# Side-chain changes in a nanobody against an antirestriction protein

The binder covers a largely helical, hydrophobic surface of an antirestriction protein from Gammaproteobacteria, with polar residues along its rim. It is a nanobody (VHH) of 122 residues, and numbering is sequential along each chain. All structures and outcomes come from computational prediction, not measurement, so real binding may differ.

Target sequence: MPFIRFYKMNPLLGMAVEEAFYEFSRTVSKYDGGAWEVVVDSDDVYAVYPVSLGSLEVGHDGNYVLPIEISSRAFGVYVSLAVYNKLCWLFHDQGNDALCEVFSSMYHSLRIWMIDTTELPPAEVEHILRMID

Starting binder sequence: QVQLVESGGGLVQAGGSLRLSCAASGLVSTIEVVGWFRQAPGKEREFVAAITKGGSIKYADSVKGRFTISRDNSKNTQYLQMNSLKPEDTAVYYCAAHDIYRRVDDIYGVYWGQGTQVTVSS

This is the structural model for those sequences.
Amino acid sequence: MPFIRFYKMNPLLGMAVEEAFYEFSRTVSKYDGGAWEVVVDSDDVYAVYPVSLGSLEVGHDGNYVLPIEISSRAFGVYVSLAVYNKLCWLFHDQGNDALCEVFSSMYHSLRIWMIDTTELPPAEVEHILRMID
Amino acid sequence: QVQLVESGGGLVQAGGSLRLSCAASGLVSTIEVVGWFRQAPGKEREFVAAITKGGSIKYADSVKGRFTISRDNSKNTQYLQMNSLKPEDTAVYYCAAHDIYRRVDDIYGVYWGQGTQVTVSS
Repeated sequence: MPFIRFYKMNPLLGMAVEEAFYEFSRTVSKYDGGAWEVVVDSDDVYAVYPVSLGSLEVGHDGNYVLPIEISSRAFGVYVSLAVYNKLCWLFHDQGNDALCEVFSSMYHSLRIWMIDTTELPPAEVEHILRMID
Repeated sequence: QVQLVESGGGLVQAGGSLRLSCAASGLVSTIEVVGWFRQAPGKEREFVAAITKGGSIKYADSVKGRFTISRDNSKNTQYLQMNSLKPEDTAVYYCAAHDIYRRVDDIYGVYWGQGTQVTVSS
């Protein structure tokens, strides 16, 4: 079940985090809904992706990364990293050290996994790294 | 700095209905999720229902099909319609709201109301 880790903390937080994934996806791509599944759920590593789509075009204007088409799994890893980073900063600014640490840990663990362990194509990993830079 | 005020609790016979209301005031513009939890004597607080600003809804399995949550964003008010009430529904019902963008002392960023008693007699 996607997003389950956030729902276990608190159902209202879980619903807000899930909505943050959808909102970010709609902001950075032509994502238009559909089911999500887990990319990876191991120890500290957790990422989800939109399962009904084969690929999505995504870039980052602020980092001068032109859009290219990447697999939906790569897209999900990117969105997961971006959302964890955003929430880490939001909770840091609120002074909520507990939630800041949760999302910081999830961000860094997923980033390490993507670099060291993932089976995503290297070109897609490089594109994600440029977008999160 | 959000205040949540519950109303509509009371005593009702099994099989009856109640409608709870929760009005939010203060810095309410960024509240994303509103909902209800309940706590029976000697038990931990448990989730009942929640609704997002966009209208997505989640219910606990124990109330699905009997309870209906709704939200009037123009009044910053949410409602819980409770039908086919059972003695097991007896609890203090707490209104809750989550604002991902605002400081809250709660570890999960949740504002809590003071609670309203619901008692279902057999």

Initially, binder V33 in CDR1 lies against target L12, M15 and A16, while framework F37 and F47 cover target P11. Binder A50, T52 and K58 in CDR2 surround target M15. CDR3 stretches from target M9–L13 to a second patch that includes target L87, L90 and Q94. All mutations are in the binder, and each variant is built on the running best, beginning with this design.

## 1. K58N, I107P and G109N

The predicted change in binding for K58N, I107P and G109N is a large increase. In CDR2, N58 keeps the lysine's contact with target M15 but loses target Y7. In CDR3, P107 trades contact with target A98 for a backbone hydrogen bond to target N96. G109 had no lasting contact, whereas N109 hydrogen-bonds to target Q94 and N96. Binder R103 also gains target N96, and binder Y108 gains target L99.

Amides pair well with other amides, and proline may stiffen the loop, although the individual contributions are unresolved. All three mutations are carried forward.

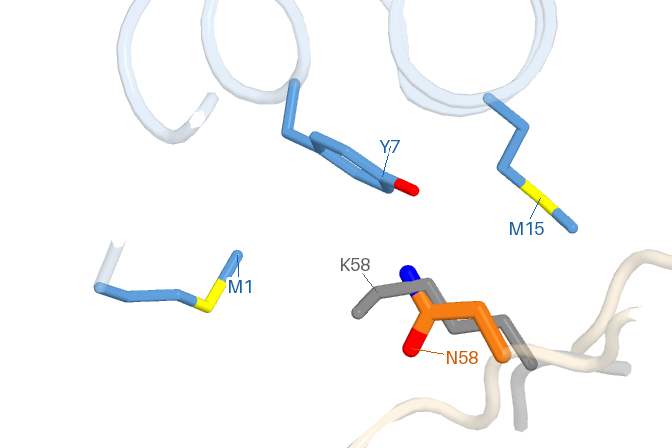
K58N is shown near target Y7 and M15, with the old side chain gray, the new one orange and target residues blue. The close-ups each come from a single predicted structure, whose polar contacts are dashed; some don't hold up in repeat predictions, and the text doesn't count them.

## 2. H98L, Y101R and V110I

With H98L, Y101R and V110I in CDR3, the binder is predicted to hold the target more tightly. L98 meets target L12 and L13 as histidine did, and I110 turns a marginal contact with target L12 into a firm one. R101 only grazes target L90, against which the tyrosine rested. Binder Y108 adds target L13 and a hydrogen bond to the target M9 backbone, and binder T52 reaches target E19.

A better hydrophobic match to the target leucines plausibly explains the gain. All three mutations enter the running best.

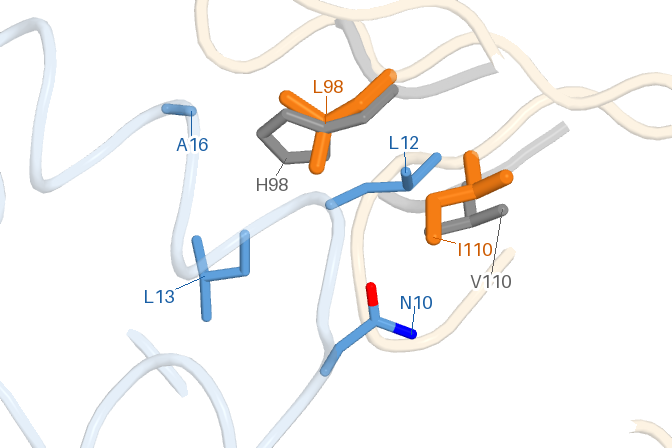
H98L and V110I are shown with target N10, L12, L13 and A16.

## 3. T52V, I57Q and I110L

The T52V, I57Q and I110L variant shows greatly reduced predicted binding. Local changes are small. In CDR2, V52 still meets target M15 and E19, and position 57 remains peripheral. In CDR3, L110 keeps target L12 and adds target N10.

Elsewhere, hydrogen bonds are lost from binder P107 to target N96 and from binder Y108 to target M9, while the binder I100 backbone switches from target Q94 to N96. The loss may therefore reflect a reseated CDR3. The mutations are discarded.

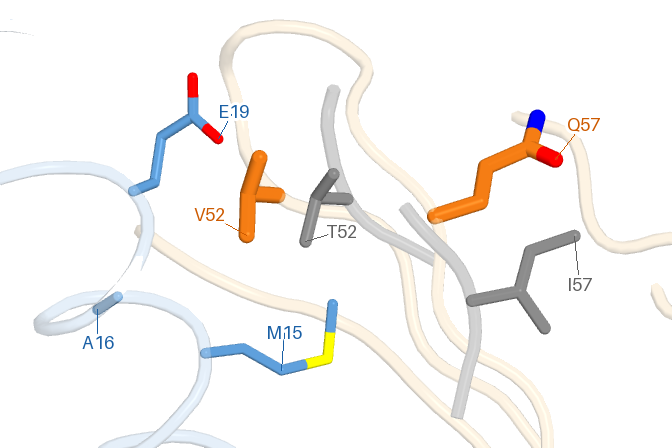
T52V and I57Q are shown with target M15, A16 and E19.

## 4. L98H, P107I and N109G

Against the running best, the combination of L98H, P107I and N109G loses heavily on predicted binding. These CDR3 reversions remove the leucine beside target L12 and L13, the proline whose backbone bonds to target N96, and the asparagine that bonds to target Q94. The model cannot place the variant reliably, so its contacts are unknown. The result supports the value of these residues as a group, and they stay.

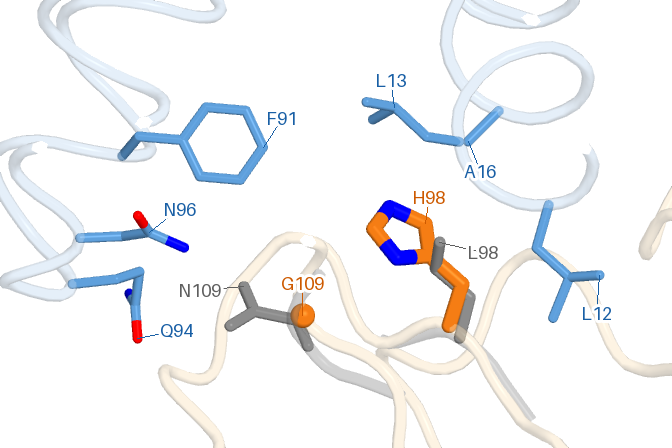
L98H and N109G are shown with target L12, L13, Q94 and N96.

## 5. I51F, T52R and Y108T

The variant carrying I51F, T52R and Y108T is predicted to be strongly affinity-lowering, and it yields no dependable complex. In the running best, CDR2 residue I51 only skims target M15, while T52 lies against target M15 and E19. CDR3 residue Y108 spans target M9, N10, L13 and L99.

Threonine is probably too short to replace that ring, and the bulkier CDR2 residues may cause crowding, even though arginine could in principle pair with target E19. None is retained.

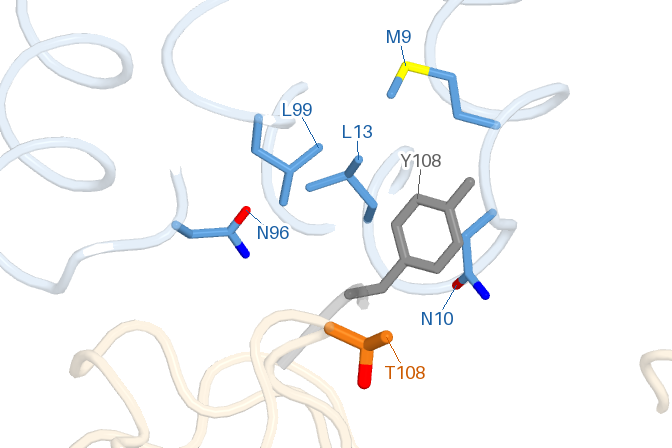
Y108T is shown with target M9, N10, L13 and L99, with the variant overlaid on the earlier design's pose.

## 6. N58F, L98V and I100V

Relative to the running best, the N58F, L98V and I100V variant is expected to bind far worse. Its placement is too uncertain to assign contacts. N58F puts a ring at a CDR2 position beside target M15. The valines shorten CDR3 side chains that reach target L12 and L13 (from position 98) and target L87 and F91 (from position 100), which may leave hydrophobic space unfilled. The running best is unchanged.

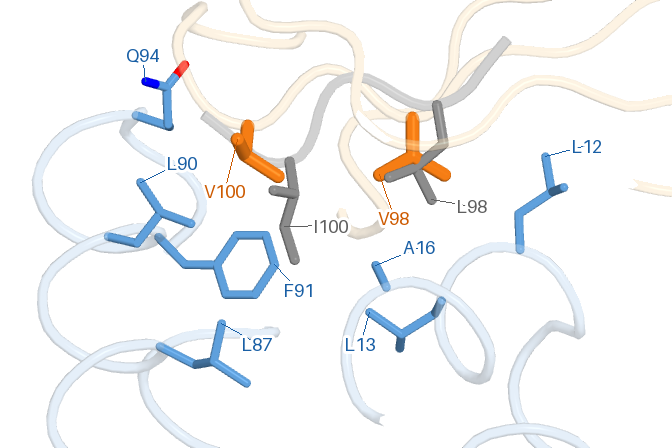
I100V and L98V are shown with target L12, L13, L87 and F91.

## 7. I100V, R101F and Y108S

The predicted change in binding for I100V, R101F and Y108S is a decrease. Within CDR3, V100 retains target F91 and its backbone bond to target Q94, but no longer reaches target L87. F101 settles against target L90 more firmly than arginine did. S108 hydrogen-bonds to target N10 but gives up the tyrosine's broad packing and its bond to target M9.

The new aromatic contact apparently cannot offset the smaller side chains. The set is dropped.

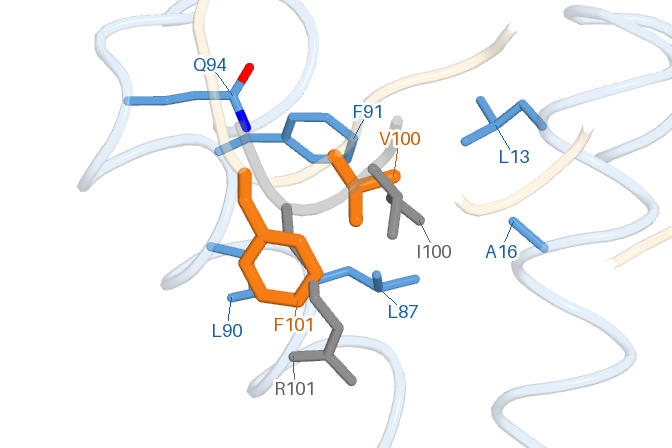
I100V and R101F are shown with target L87, L90, F91 and Q94.

## 8. I51L, A96Q and R102L

With I51L, A96Q and R102L, the binder is predicted to hold the target much more loosely, and no credible arrangement emerges. The original residues make only glancing contacts: I51 in CDR2 with target M15, and A96 and R102 in CDR3 with target L12 and Q94, respectively. These contacts do not explain so large a loss, although glutamine may be too big for the base of CDR3. Nothing is carried forward.

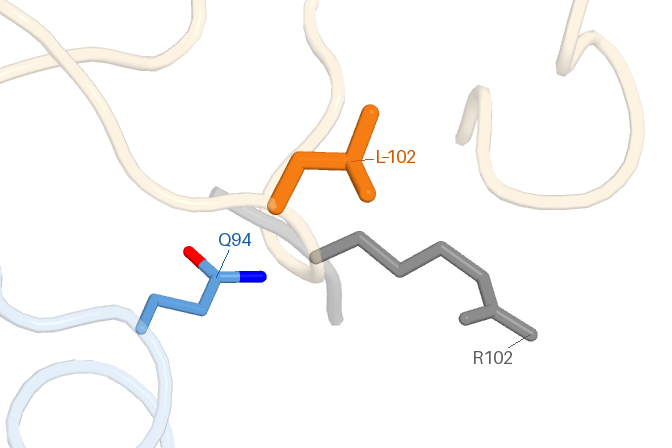
R102L is shown with target Q94.

## 9. I100T and P107H

The I100T and P107H variant shows sharply reduced predicted binding. In CDR3, the small, polar T100 keeps the backbone bond to target Q94 but loses target L87 and F91. H107 lacks the proline's bond to target N96 and finds no stable partner. Binder Y108 and N109 lose their bonds to target M9 and Q94, respectively.

New hydrogen bonds, from binder T52 to target E19 and from the binder R101 backbone to target Q94, evidently do not compensate. Both mutations are rejected.

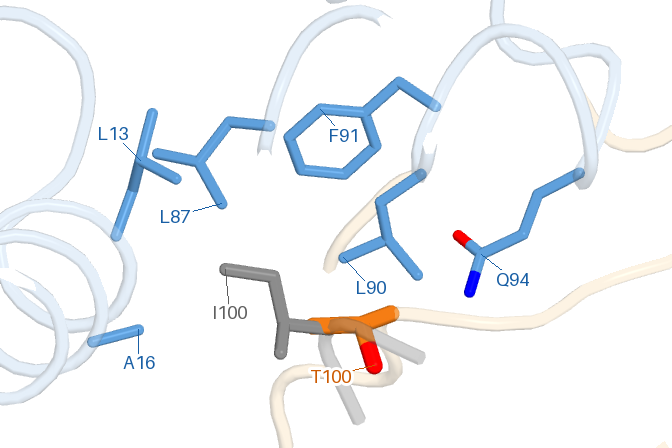
I100T is shown with target L87, L90, F91 and Q94.

## 10. V33D, A96Y and I100L

Against the running best, the combination of V33D, A96Y and I100L loses by a wide margin on predicted binding. The model settles on no trustworthy complex. V33D introduces a charge where CDR1 met nonpolar target L12, M15 and A16, and burying it would probably be costly. In CDR3, A96Y adds considerable bulk near target L12, and I100L alters the branching beside target L87 and F91. The effects cannot be separated, and the running best stands.

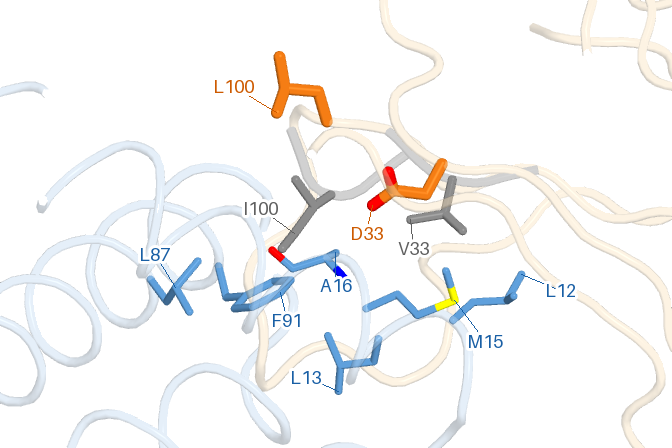
I100L and V33D are shown with target L12, M15, A16, L87 and F91, with the variant superimposed on the earlier design's pose.

## 11. A96P and N109E

The variant carrying A96P and N109E in CDR3 is predicted to be strongly affinity-lowering. Binder P96 meets target L12 more closely than alanine did, but E109 loses the hydrogen bond to target Q94 and only brushes target N10. The binder shifts, with its F47 moving from target P11 to M15 and its I100 and P107 losing their backbone bonds to target Q94 and N96.

Either a longer, charged side chain or a new backbone constraint could disturb this polar network. Neither mutation is kept.

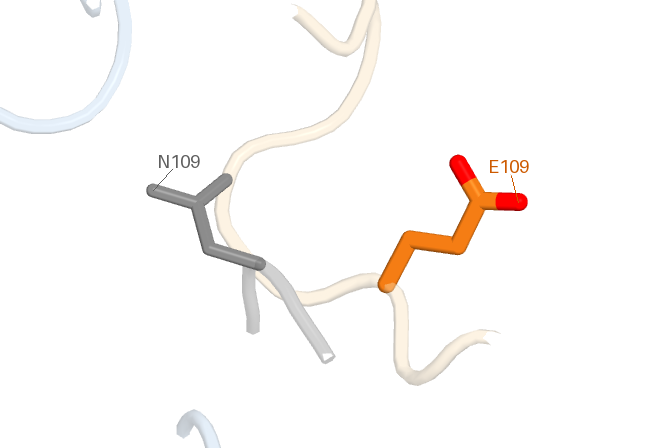
N109E is shown with the old binder laid onto the new pose and no target residue near enough to draw.

## 12. S56F, L98Q and R102V

Relative to the running best, the S56F, L98Q and R102V variant is expected to bind worse. In CDR2, F56 exchanges the serine's hydrogen bond to target E19 for contact with target M15, E18, E19 and Y22. In CDR3, Q98 keeps target L12 and bonds to target N10 but loses target L13, while V102 gains target N96. Binder I100 and Y108 lose their hydrogen bonds to target Q94 and M9, respectively.

Wider coverage at the edge seems not to repay a weakened center. The variant is set aside.

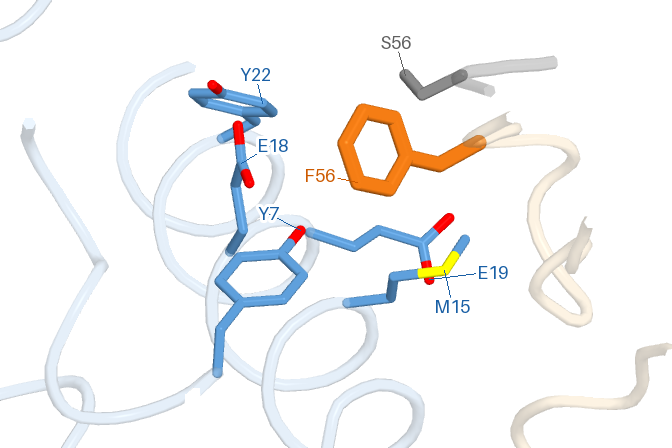
S56F is shown with target M15, E18, E19 and Y22.

## 13. P107G, N109Q and I110L

The predicted change in binding for P107G, N109Q and I110L is a large decrease. In CDR3, G107 preserves the backbone bond to target N96, so that bond does not require proline. L110 again meets target N10 and L12. Q109, one methylene longer than asparagine, loses target Q94 and makes no persistent contact.

Amide reach may matter at position 109, and glycine may loosen the loop. I110L also appears in variant 3, so it remains a possible cause. All three are discarded.

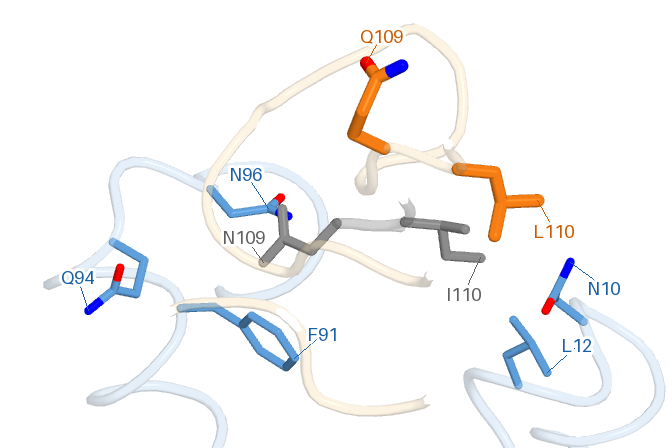
N109Q and I110L are shown with target N10, L12, Q94 and N96.

## 14. A50M, S56F and I110F

With A50M, S56F and I110F, the binder is predicted to hold the target far more loosely, and its position is unresolved. In CDR2, A50 lay against target M15 and S56 bonded to target E19. In CDR3, I110 lay against target L12.

Every replacement is larger. Because F56 is accommodated in variant 12, crowding at position 50 or 110 is the likelier explanation. The running best is retained.

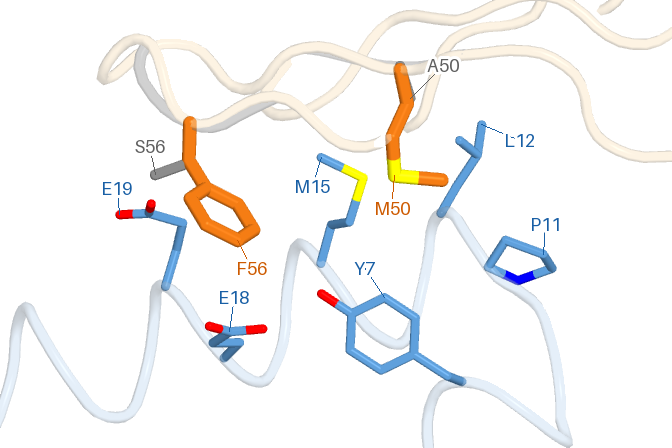
S56F and A50M are shown with target M15, E18 and E19, with the variant placed on the earlier design's pose.

## 15. T52V and R103K

The T52V and R103K variant shows much weaker predicted binding. V52 in CDR2 keeps target M15 and E19. K103 in CDR3 still lies against target N96, but loses the arginine's hydrogen bond to it and the contact with target Q94, bonding instead to the target G95 backbone. Binder I100 and N109 lose their bonds to target Q94, and binder Y108 loses target L99.

Lysine preserves the charge but may not replace arginine's broad, flat hydrogen-bonding group. T52V, shared with variant 3, may also contribute. Neither is adopted.

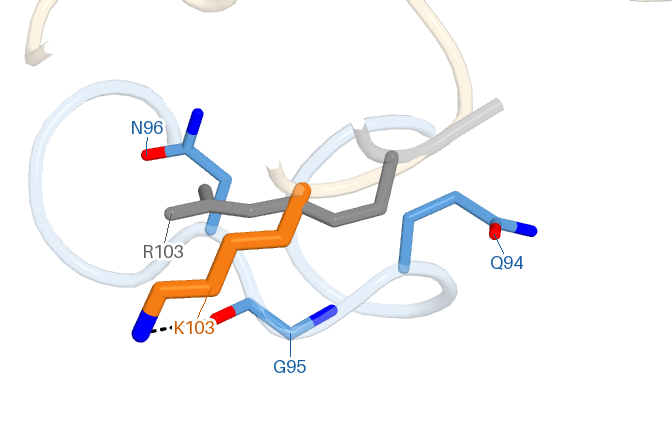
R103K is shown with target Q94, G95 and N96.

## 16. I100M and V104T

Against the running best, the combination of I100M and V104T wins on predicted binding. In CDR3, M100 keeps target L87 and F91 and the backbone bond to target Q94, and also reaches target A16. Position 104 makes no sustained contact as either valine or threonine.

The long, flexible methionine plausibly fills the space between the target helices better, although an indirect effect of V104T is not excluded. Both mutations are carried forward.

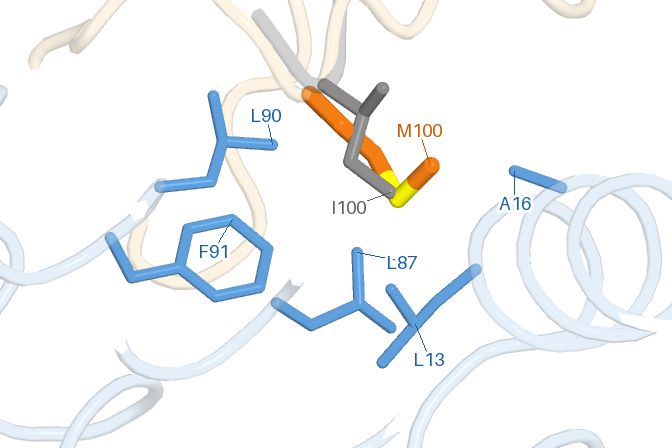
I100M is shown with target L13, A16, L87, L90 and F91.

## The resulting design

Variant 16 is the best overall, with far better predicted binding than the start and a confidently modelled interface. It carries K58N, H98L, I100M, Y101R, V104T, I107P, G109N and V110I.

Final binder sequence: QVQLVESGGGLVQAGGSLRLSCAASGLVSTIEVVGWFRQAPGKEREFVAAITKGGSINYADSVKGRFTISRDNSKNTQYLQMNSLKPEDTAVYYCAALDMRRRTDDPYNIYWGQGTQVTVSS

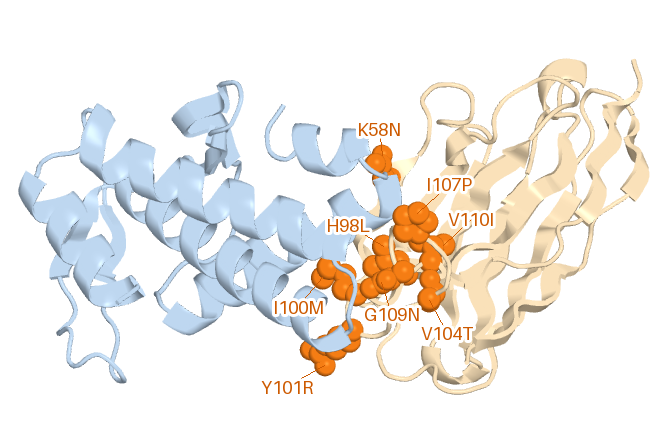
The final complex is shown with the target pale blue, the binder pale orange and side chains that differ from the start as orange spheres.

## What the target favors

The predictions favor closely fitted nonpolar side chains over the target's hydrophobic helices. Binder V33, F37, F47, A50, L98 and I110 cover target P11, L12, L13, M15 and A16. Binder position 100 suits a long hydrophobic residue, with methionine bridging target A16, L87 and F91. Position 108 suits tyrosine, which spreads over target M9, N10, L13 and L99 while hydrogen-bonding to the M9 backbone.

At the rim, the predictions favor precisely placed polar groups: binder N109, R103 and the backbones of M100 and P107 at target Q94 and N96, and binder T52 and S56 beside target E19.

They disfavor variants with smaller residues at binder positions 100 and 108, charge at 33, added bulk at 50 or 96, or a replacement for N109. Even variants with conservative changes such as T52V, R103K and I110L fare poorly. Because every variant combines mutations, these preferences are inferences from groups of changes.